The site to be recognized on Cse2/CasB, a Type I-E CRISPR-associated protein from Micrococcaceae, mixes two kinds of surface. Its helices present aliphatic and aromatic side chains interspersed with charges, and the adjoining loops expose backbone carbonyls and acidic groups. A binder, here a nanobody, must cover nonpolar surface without leaving polar groups stranded. All structures and outcomes below are computed, and none has been tested by experiment.

Target sequence: MTGTTTKSEGGSGMSEIRDSMRELMGEVLARRDTDPRYRAGVARGLDMMTEHYAYPWVLRFVDQEKDKAAYLRAAGLCAAYRDIPQAGKPLGASLRALSLHRSGKKSLDPADPDVIASRLAGLQGQDLENAAATIRRFLDLARGSGVGFDFYRIGRLLSRWGNGFTEASQKVRSTTIGDYYGAWTFDAAGTSNDNPAGELN

Starting nanobody: QVQLQESGGGLVEAGGSLRLSCLGSGLISDLVLVGWFRQAPGKEREFVASIRIIDGRTNYADSVKGRFTISRDNAKNTVYLQMSSLKPEDTAVYYCAGVDLLVRSVWGQGTQVTVSS

Folding the sequences together gives this model.
Amino acid sequence: MTGTTTKSEGGSGMSEIRDSMRELMGEVLARRDTDPRYRAGVARGLDMMTEHYAYPWVLRFVDQEKDKAAYLRAAGLCAAYRDIPQAGKPLGASLRALSLHRSGKKSLDPADPDVIASRLAGLQGQDLENAAATIRRFLDLARGSGVGFDFYRIGRLLSRWGNGFTEASQKVRSTTIGDYYGAWTFDAAGTSNDNPAGELN
Amino acid sequence: QVQLQESGGGLVEAGGSLRLSCLGSGLISDLVLVGWFRQAPGKEREFVASIRIIDGRTNYADSVKGRFTISRDNAKNTVYLQMSSLKPEDTAVYYCAGVDLLVRSVWGQGTQVTVSS
């Protein structure tokens, strides 16, 4: 009798919108600090050559084959970087915080890019696999800084990353730049003049 | 490619208002972000306001919130900075800047704003 509360009639419309990436990332976040075997297996998802070791924990969340790589890479990043705090902000905003932390400045100046801005420029032309590798390098730079990243949003970003030819792929790229240079600056306490448009399609 | 040119600077009394314009020589819609920076004598250039082109989301420095408004007029290929309740501390050269999809920045030449007390 492993009862299921899925029978509870909750919010009718809300129960139809399962977010399997959020479910996966919730599990990785809960287990990355307490289950070394789970963590080591999921972390193998970072590399195409070893990703199959992560399949037992990750693939049951993957609804469509086209999303498999994004799920594996994001879960792998979350597991491998357990010392990076989970934070509810888009990648560009975390990178902004990292640049400001490293420089001690109050704002970024596009005329004076640092190494993070330069790698963000390189990210724009990358496919999913290279983008995941670049994000890994950002996480390396963030170690010890206290700057957090949203591994769920990283997974959604990678699933939409594409090759840059569609409007959706271009939108996720341009949104990341906009968040880095200033569009996301408010109010970790839940009030934002940038407003809830941070929920990307 | 896109070149930016500011206008609208000048001398204004404290408490007054002024509107700066940033005109693009190419389509501003080709940029990801357009913003305003300012530099007072002897100080580093600082961020003032920005507008994200794809969706119009704005951001402001704490020192100007509630007094300055950034906006965009696509028909005129122009971004505006409406400044009100001006203070002597707002005296600076104001620069319009943009960032493109290749994360390259473009800058205007600057326009002087002087707020007298």
């Amino acid at each position: 009798m492993t009862g299921t509360t899925t029978k509870s009639e909750g919010g009718s419309g809300m129960s139809e919108i399962r977010d399997s990436m959020r479910e996966l990332m919730g599990e990785v976040l809960a287990r990355r600090d307490t289950d070394p075997r789970y963590r080591a297996g999921v972390a193998r998802g970072l590399d195409m050559m070893t990703e199959h070791y992560a399949y037992p924990w990750v693939l049951r969340f993957v609804d469509q084959e086209k999303d498999k790589a994004a799920y594996l890479r994001a879960a792998g990043l979350c597991a491998a970087y357990r010392d990076i705090p989970q934070a509810g902000k888009p990648l560009g905003a975390s990178l902004r915080a990292l640049s400001l932390h490293r420089s001690g400045k109050k704002s970024l100046d596009p005329a004076d890019p640092d190494v993070i801005a330069s790698r963000l420029a390189g990210l724009q032309g990358q496919d999913l696999e290279n983008a995941a590798a670049t994000i890994r390098r950002f996480l390396d730079l963030a170690r010890g800084s206290g700057v957090g990243f949203d591994f769920y949003r990283i997974g959604r970003l990678l699933s939409r990353w594409g090759n840059g030819f569609t409007e959706a792929s271009q939108k996720v790229r341009s949104t990341t730049i906009g968040d880095y240079y200033g569009a996301w600056t408010f109010d970790a306490a839940g009030t934002s003049n940038d407003n809830p448009a941070g929920e990307l399609n | 490619q896109v070149q930016l040119q500011e206008s609208g600077g000048g001398l204004v009394e404290a408490g007054g208002s002024l509107r700066l314009s940033c005109l693009g020589s190419g389509l501003i819609s080709d940029l990801v972000l357009v913003g305003w920076f300012r530099q007072a004598p002897g100080k580093e250039r600082e961020f003032v306001a920005s507008i994200r082109i794809i969706d119009g989301r704005t951001n402001y420095a704490d020192s100007v919130k509630g007094r300055f408004t950034i906006s965009r007029d696509n028909a005129k290929n122009t971004v505006y900075l409406q400044m009100s309740s001006l203070k002597p501390e707002d005296t600076a050269v104001y620069y319009c800047a943009g960032v493109d999809l290749l994360v390259r920045s473009v800058w205007g030449q600057g326009t002087q704003v002087t707020v007298s007390s």

Residues are numbered sequentially along each chain, not by an antibody scheme. In the starting model, the binder's CDR1 and CDR3 lie against the target's helical residues, while CDR2 reaches from K171 to the loop beyond Y181. The binder's framework meets a second target loop at D109, P110 and A111.

## Step 1: V103S

In the V103S variant, the binder's predicted hold on the target is far weaker. V103, in CDR3, rests against the target's A121, I177 and Y181, a largely nonpolar helical patch. With serine, no reliable binding pose emerges. A small hydroxyl side chain probably covers too little of this patch and gains nothing for leaving water. Valine stays.

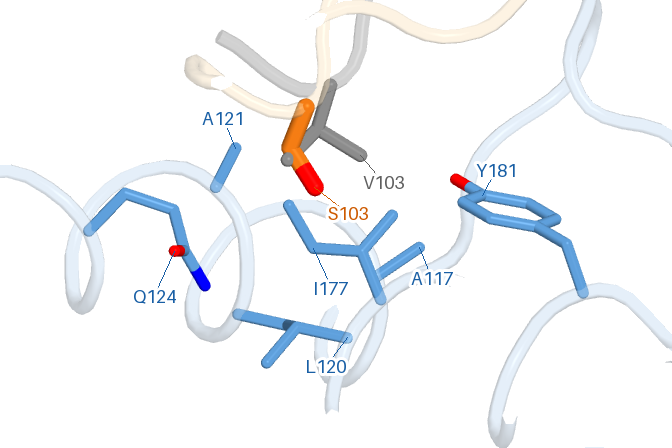
V103S near target A121, I177 and Y181, with the old side chain gray, the new one orange and target residues blue. These views use one predicted model apiece and draw its polar contacts as dashes; a bond that most other predictions lack is treated as absent in the text.

## Step 2: L33Y

The predicted outcome of L33Y is a large loss of binding. L33, in CDR1, lies against the ring of target Y181, and the tyrosine variant cannot be placed with confidence. A longer, rigid side chain with a polar tip may not fit where leucine does. Leucine is retained.

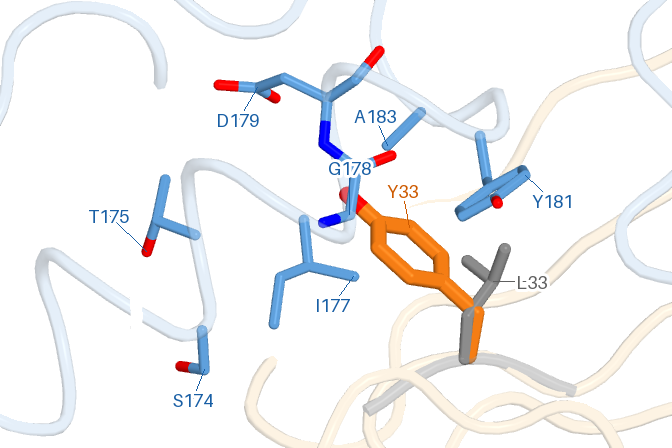
L33Y laid onto the earlier design's pose, near target I177, G178 and Y181.

## Step 3: R57I

Set against the best design so far, the R57I variant is predicted to bind far better. R57, in CDR2, lies against target D194 without forming a salt bridge. Isoleucine makes no persistent contact with the target, and the binder shifts its pose. The gain may come from that repositioning, but the local contacts do not explain it. R57I is carried forward.

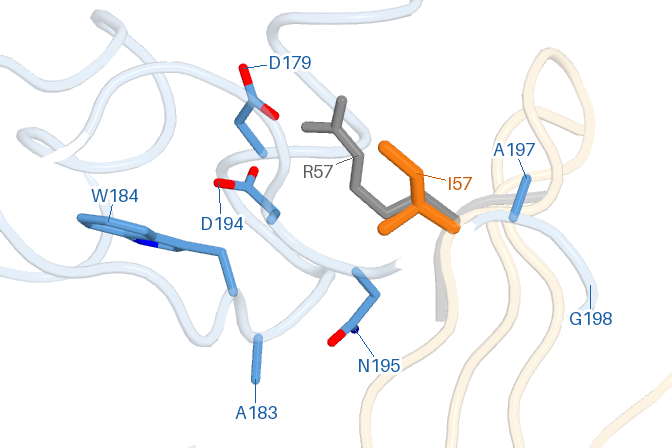
R57I with target D179, W184 and D194.

## Step 4: I57R, V99L and V103M

Under I57R, V99L and V103M, the modelled interface becomes much weaker. The restored arginine meets target F186. In CDR3, L99 keeps valine's contacts with target P110 and Y181, and M103 extends its reach to target A117 and L120. The pose shifts, however, and binder S105 loses its packing against P110. A larger residue at 99 may lift this part of the loop, although the three replacements cannot be judged separately. None is kept.

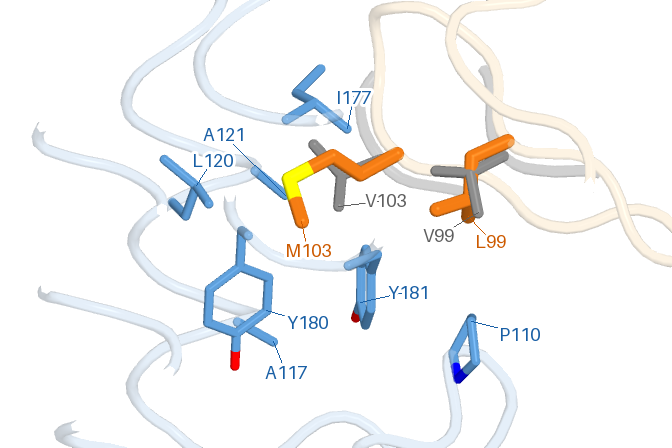
V103M and V99L among target P110, A117, L120, I177 and Y181.

## Step 5: R52V and V103I

With R52V and V103I, the binder's predicted grip is much weaker. In CDR2, R52 touches target G178 and forms a salt bridge with D179, whereas valine keeps only the G178 contact. I103 adds target L120 to the patch it covers, and the pose shifts. The lost charge pair is one possible cost, and the fit of either β-branched side chain is another. The R57I design remains the best so far.

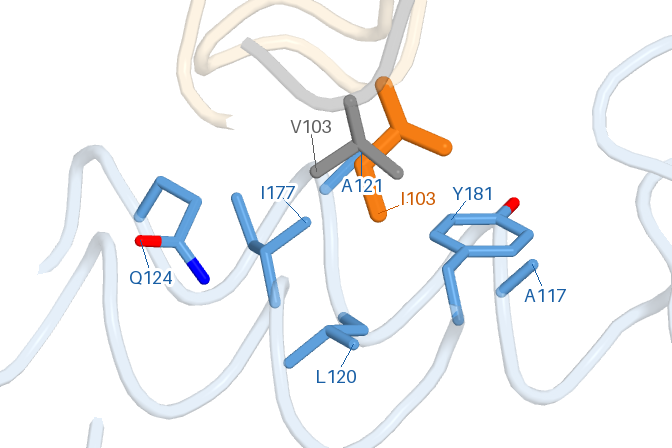
V103I with target L120, A121, I177 and Y181.

## Step 6: R52L, I57R and V103M

The computed outcome of R52L, I57R and V103M is a gain in binding. L52 gives up arginine's contacts with target G178 and D179 and settles on T175, while R57 lies against target W184. M103 keeps A121, I177 and Y181 and adds the target's A117, L120 and Y180, as suits a long, flexible, nonpolar side chain on an uneven surface. In the shifted pose, binder S105 gains a hydrogen bond to the backbone of target P110, and binder L101 leaves target S174.

The salt bridge from position 52 is evidently dispensable here. I57R and V103M also appear in step 4, so the difference between the two steps lies in L52, in keeping V99, or in both. All three replacements are carried forward.

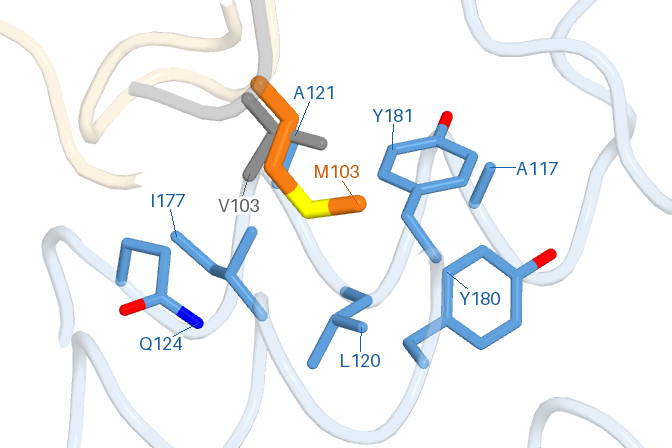
V103M with target A117, L120, A121, I177, Y180 and Y181.

## Step 7: V32F

Compared with the best design so far, the V32F variant has far inferior predicted binding. V32, in CDR1, sits against target S174 and I177, neighbors on one face of a helix. Phenylalanine yields no dependable pose, suggesting that there is too little room for a ring. Valine stays.

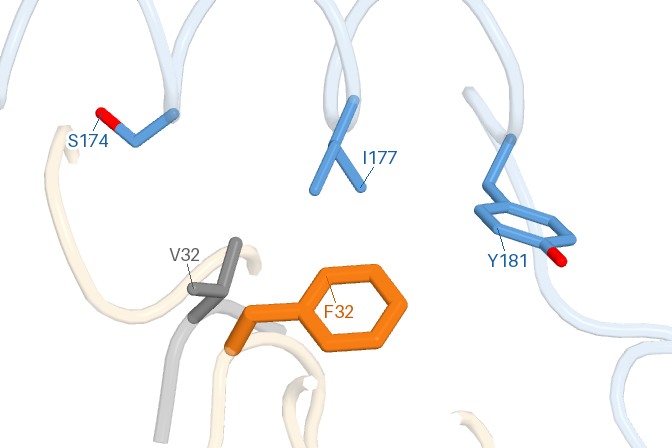
V32F with target S174, I177 and Y181.

## Step 8: V99Y and D100W

Under V99Y and D100W, the predicted interface becomes far weaker. In CDR3, V99 contacts both P110 and Y181 of the target, while D100 only grazes target I177. With both aromatics present, no convincing complex forms. Crowding at the more closely engaged position 99 is plausible, but tryptophan may also contribute. Both replacements are dropped.

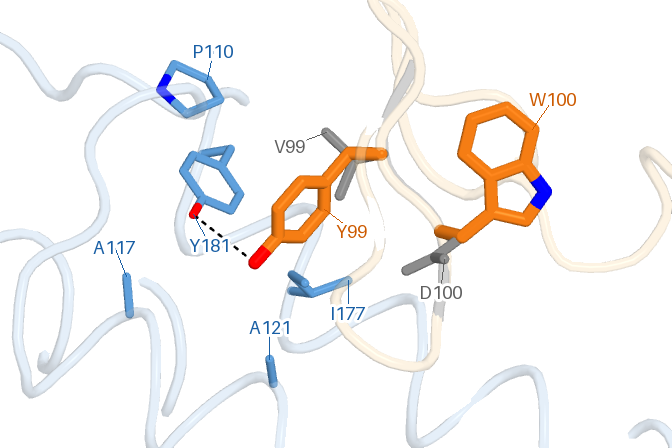
V99Y and D100W near target P110, I177 and Y181.

## Step 9: S105A

In the S105A variant, the binder's modelled hold is weaker. S105, in CDR3, rests on target P110 and hydrogen-bonds to its backbone. Alanine preserves the packing but not the bond, so the hydroxyl appears useful in this pose. Serine is retained.

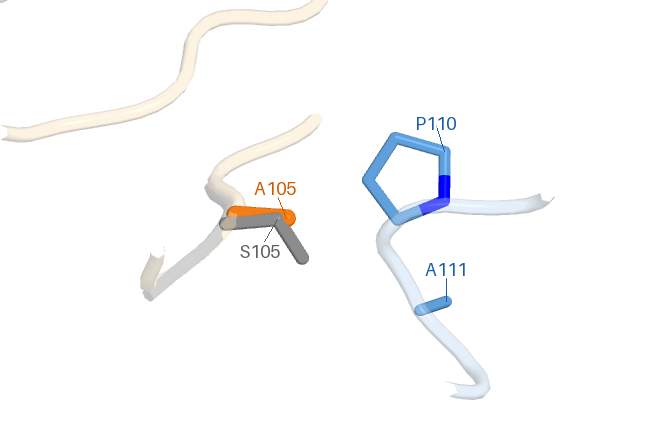
S105A beside target P110 and A111.

## Step 10: L33Q, D55E and R57K

The predicted outcome of L33Q, D55E and R57K is a severe loss of binding. Beforehand, binder L33 contacts target G178, Y181 and W184. In CDR2, D55 forms a salt bridge with target K171, and R57 lies on W184. The variant has no trustworthy pose. The CDR2 replacements conserve charge but alter reach or shape, while glutamine brings an amide into aromatic surroundings. The last seems the harshest change, though it is not tested alone. None is kept.

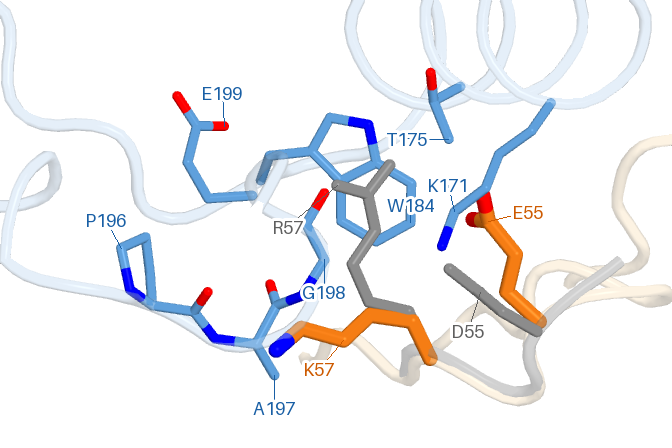
R57K and D55E laid onto the earlier design's pose, near target K171, T175 and W184.

## Step 11: V99A

Against the best design so far, the V99A variant is predicted to be far inferior. Valine spans target P110 and Y181, and trimming it to alanine leaves the binder without a well-defined pose. Its methyl groups probably fill the space where the target's loop and helix meet. The setbacks with leucine and tyrosine, though entangled with other replacements, also fit a narrow size preference. V99 stays.

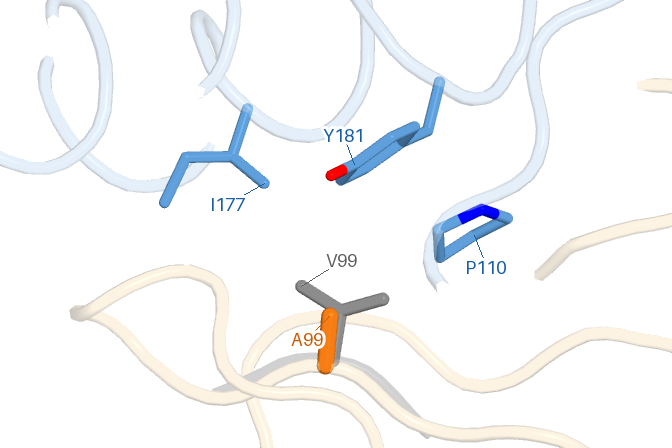
V99A with target P110, I177 and Y181.

## Step 12: S105R

Under S105R, the computed interface becomes much weaker. Serine fits closely against target P110 and bonds to its backbone, whereas the arginine variant finds no credible pose. Target D109 offers an opposite charge nearby, but the long side chain probably cannot be accommodated. Serine is again retained.

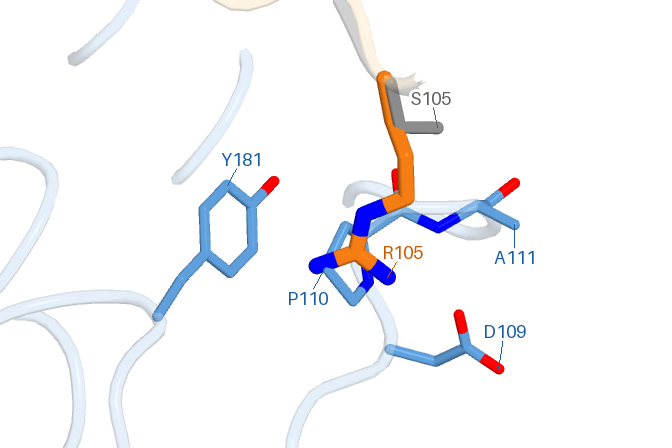
S105R laid onto the earlier design's pose, near target D109, P110 and A111.

## Step 13: D100F

In the D100F variant, the binder's predicted hold is stronger. Like aspartate, phenylalanine only brushes target I177. Elsewhere, the backbone of binder framework residue F47 gains a hydrogen bond to target S107, while binder S105 loses its bond to P110, which is therefore not essential. The ring's own contacts do not account for the gain. D100F is carried forward.

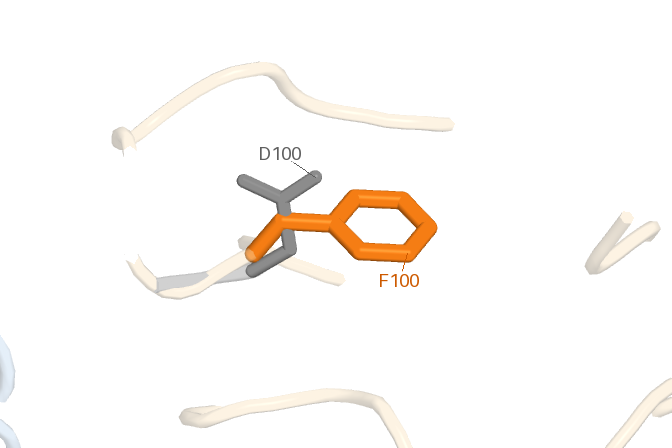
D100F, with no target residue close enough to be drawn.

## Step 14: S50L and F100D

The expected outcome of S50L and F100D is a gain in binding. S50, in CDR2, scarcely reaches target G182, but leucine lies across Y181, G182 and A183. Position 100 remains peripheral. Binder I54 gains contact with target S174, binder N59 moves its packing from target G182 to T185, and the bond between binder F47 and target S107 disappears.

Because F100D undoes the previous step, this variant differs from the step 6 design only by S50L and surpasses it. Leucine can thus be credited, probably for filling space where the target's helix gives way to a loop. Both replacements are carried forward.

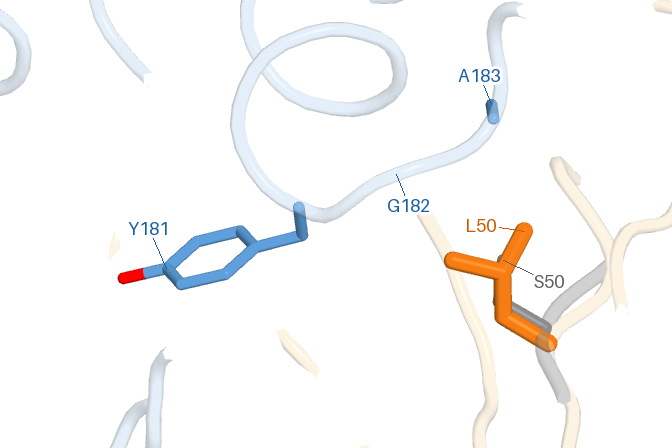
S50L against target Y181, G182 and A183.

## Step 15: L101P

When the L101P variant is compared with the best design so far, its predicted binding is about the same. L101, in CDR3, leans on target R173, while proline only skims Q124 and I177. Leucine's contact with this charged, probably exposed residue seems to contribute little. The replacement is not adopted.

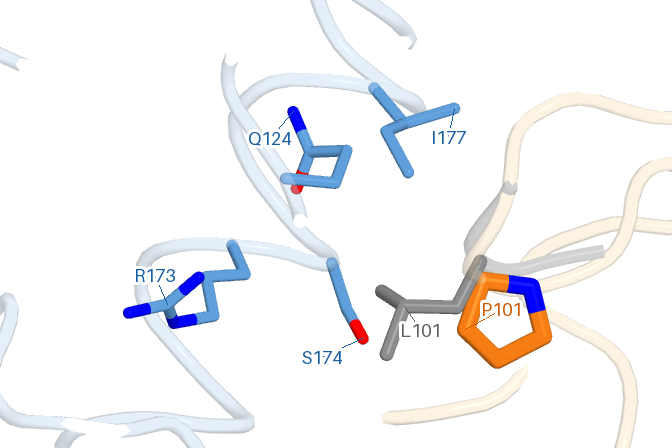
L101P with target Q124, R173 and I177.

## Step 16: N59R

Under N59R, the modelled interface becomes neither clearly stronger nor weaker. N59, in CDR2, hydrogen-bonds to the backbone of target G182 and touches T185. Arginine instead forms a salt bridge with target D179 and lies against G182 and W184.

Binder L33 trades target Y181 for I177, and binder L50 and L52 lose A183 and T175, respectively. In the framework, R45 gains packing against target D109, and F47 regains its bond to target S107. The gains and losses appear to cancel, and asparagine stays.

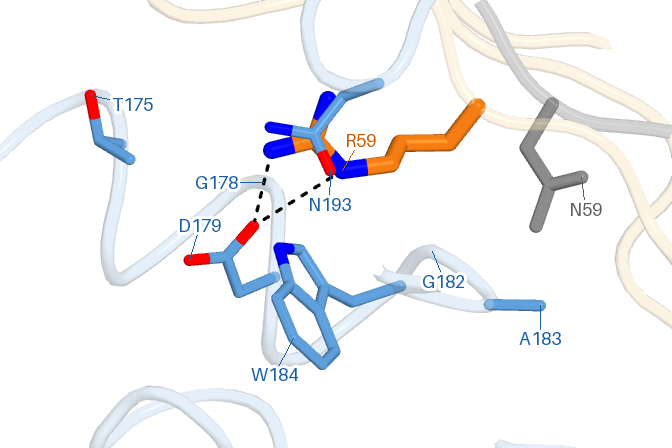
N59R with target D179, G182 and W184.

## Step 17: L101I and L102F

With L101I and L102F, the binder's predicted hold is essentially unchanged. In CDR3, I101 keeps leucine's contact with target R173, and F102, like the leucine before it, hardly reaches target A121. Binder L52 picks up target G178 and the bond from binder F47 to target S107 returns, without evident benefit. Both replaced positions seem to lie at the rim of the interface. Neither replacement is kept.

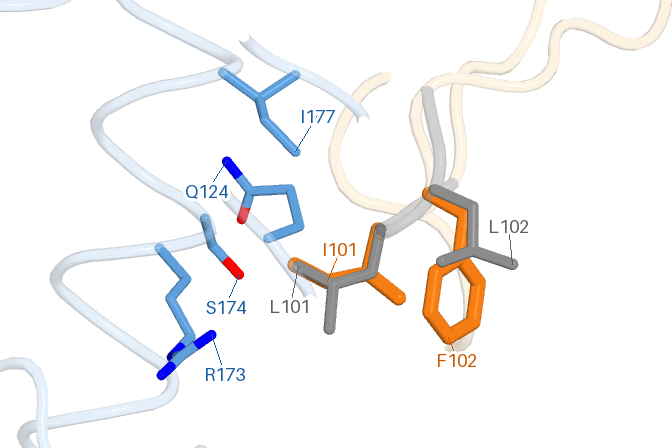
L101I and L102F near target Q124, R173 and I177.

## What the target asks of a binder

The best design overall comes from step 14 and differs from the start by S50L, R52L and V103M. It is predicted to bind far better than the starting nanobody, and its interface is modelled with confidence.

Final nanobody: QVQLQESGGGLVEAGGSLRLSCLGSGLISDLVLVGWFRQAPGKEREFVALILIIDGRTNYADSVKGRFTISRDNAKNTVYLQMSSLKPEDTAVYYCAGVDLLMRSVWGQGTQVTVSS

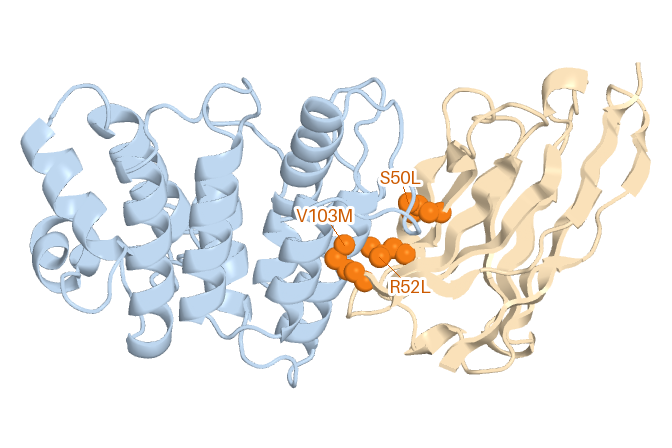
The whole final complex, with the target pale blue, the binder pale orange and side chains that differ from the start as orange spheres.

The predictions favor aliphatic side chains of well-matched size around the target's I177 and Y181. On the binder, this means compact valines at 32 and 99, leucines at 33 and 50, and a nonpolar residue at 103, where methionine covers the patch from target A117 to Y181. Methionine at 103 and leucine at 52 succeed as part of a combination and are not tested alone. Target P110 provides a second anchor, met by binder F37, V99, W107 and a small residue at 105, preferably serine.

Polar contacts border this core. In the final model, binder R45 pairs with target D109, binder R57 pairs with target D179 and hydrogen-bonds to N193, and binder N59 bonds to the backbone of target G182. The preference at 57 depends on context, and adding a salt bridge from 59 brings no net predicted gain. Binder positions 100 to 102 are comparatively tolerant.

The predictions argue against aromatic bulk at binder positions 32 and 33, against shrinking V99, against serine at 103 and against arginine at 105. They favor filling open space with a fitting nonpolar side chain while preserving the residues that already sit snugly.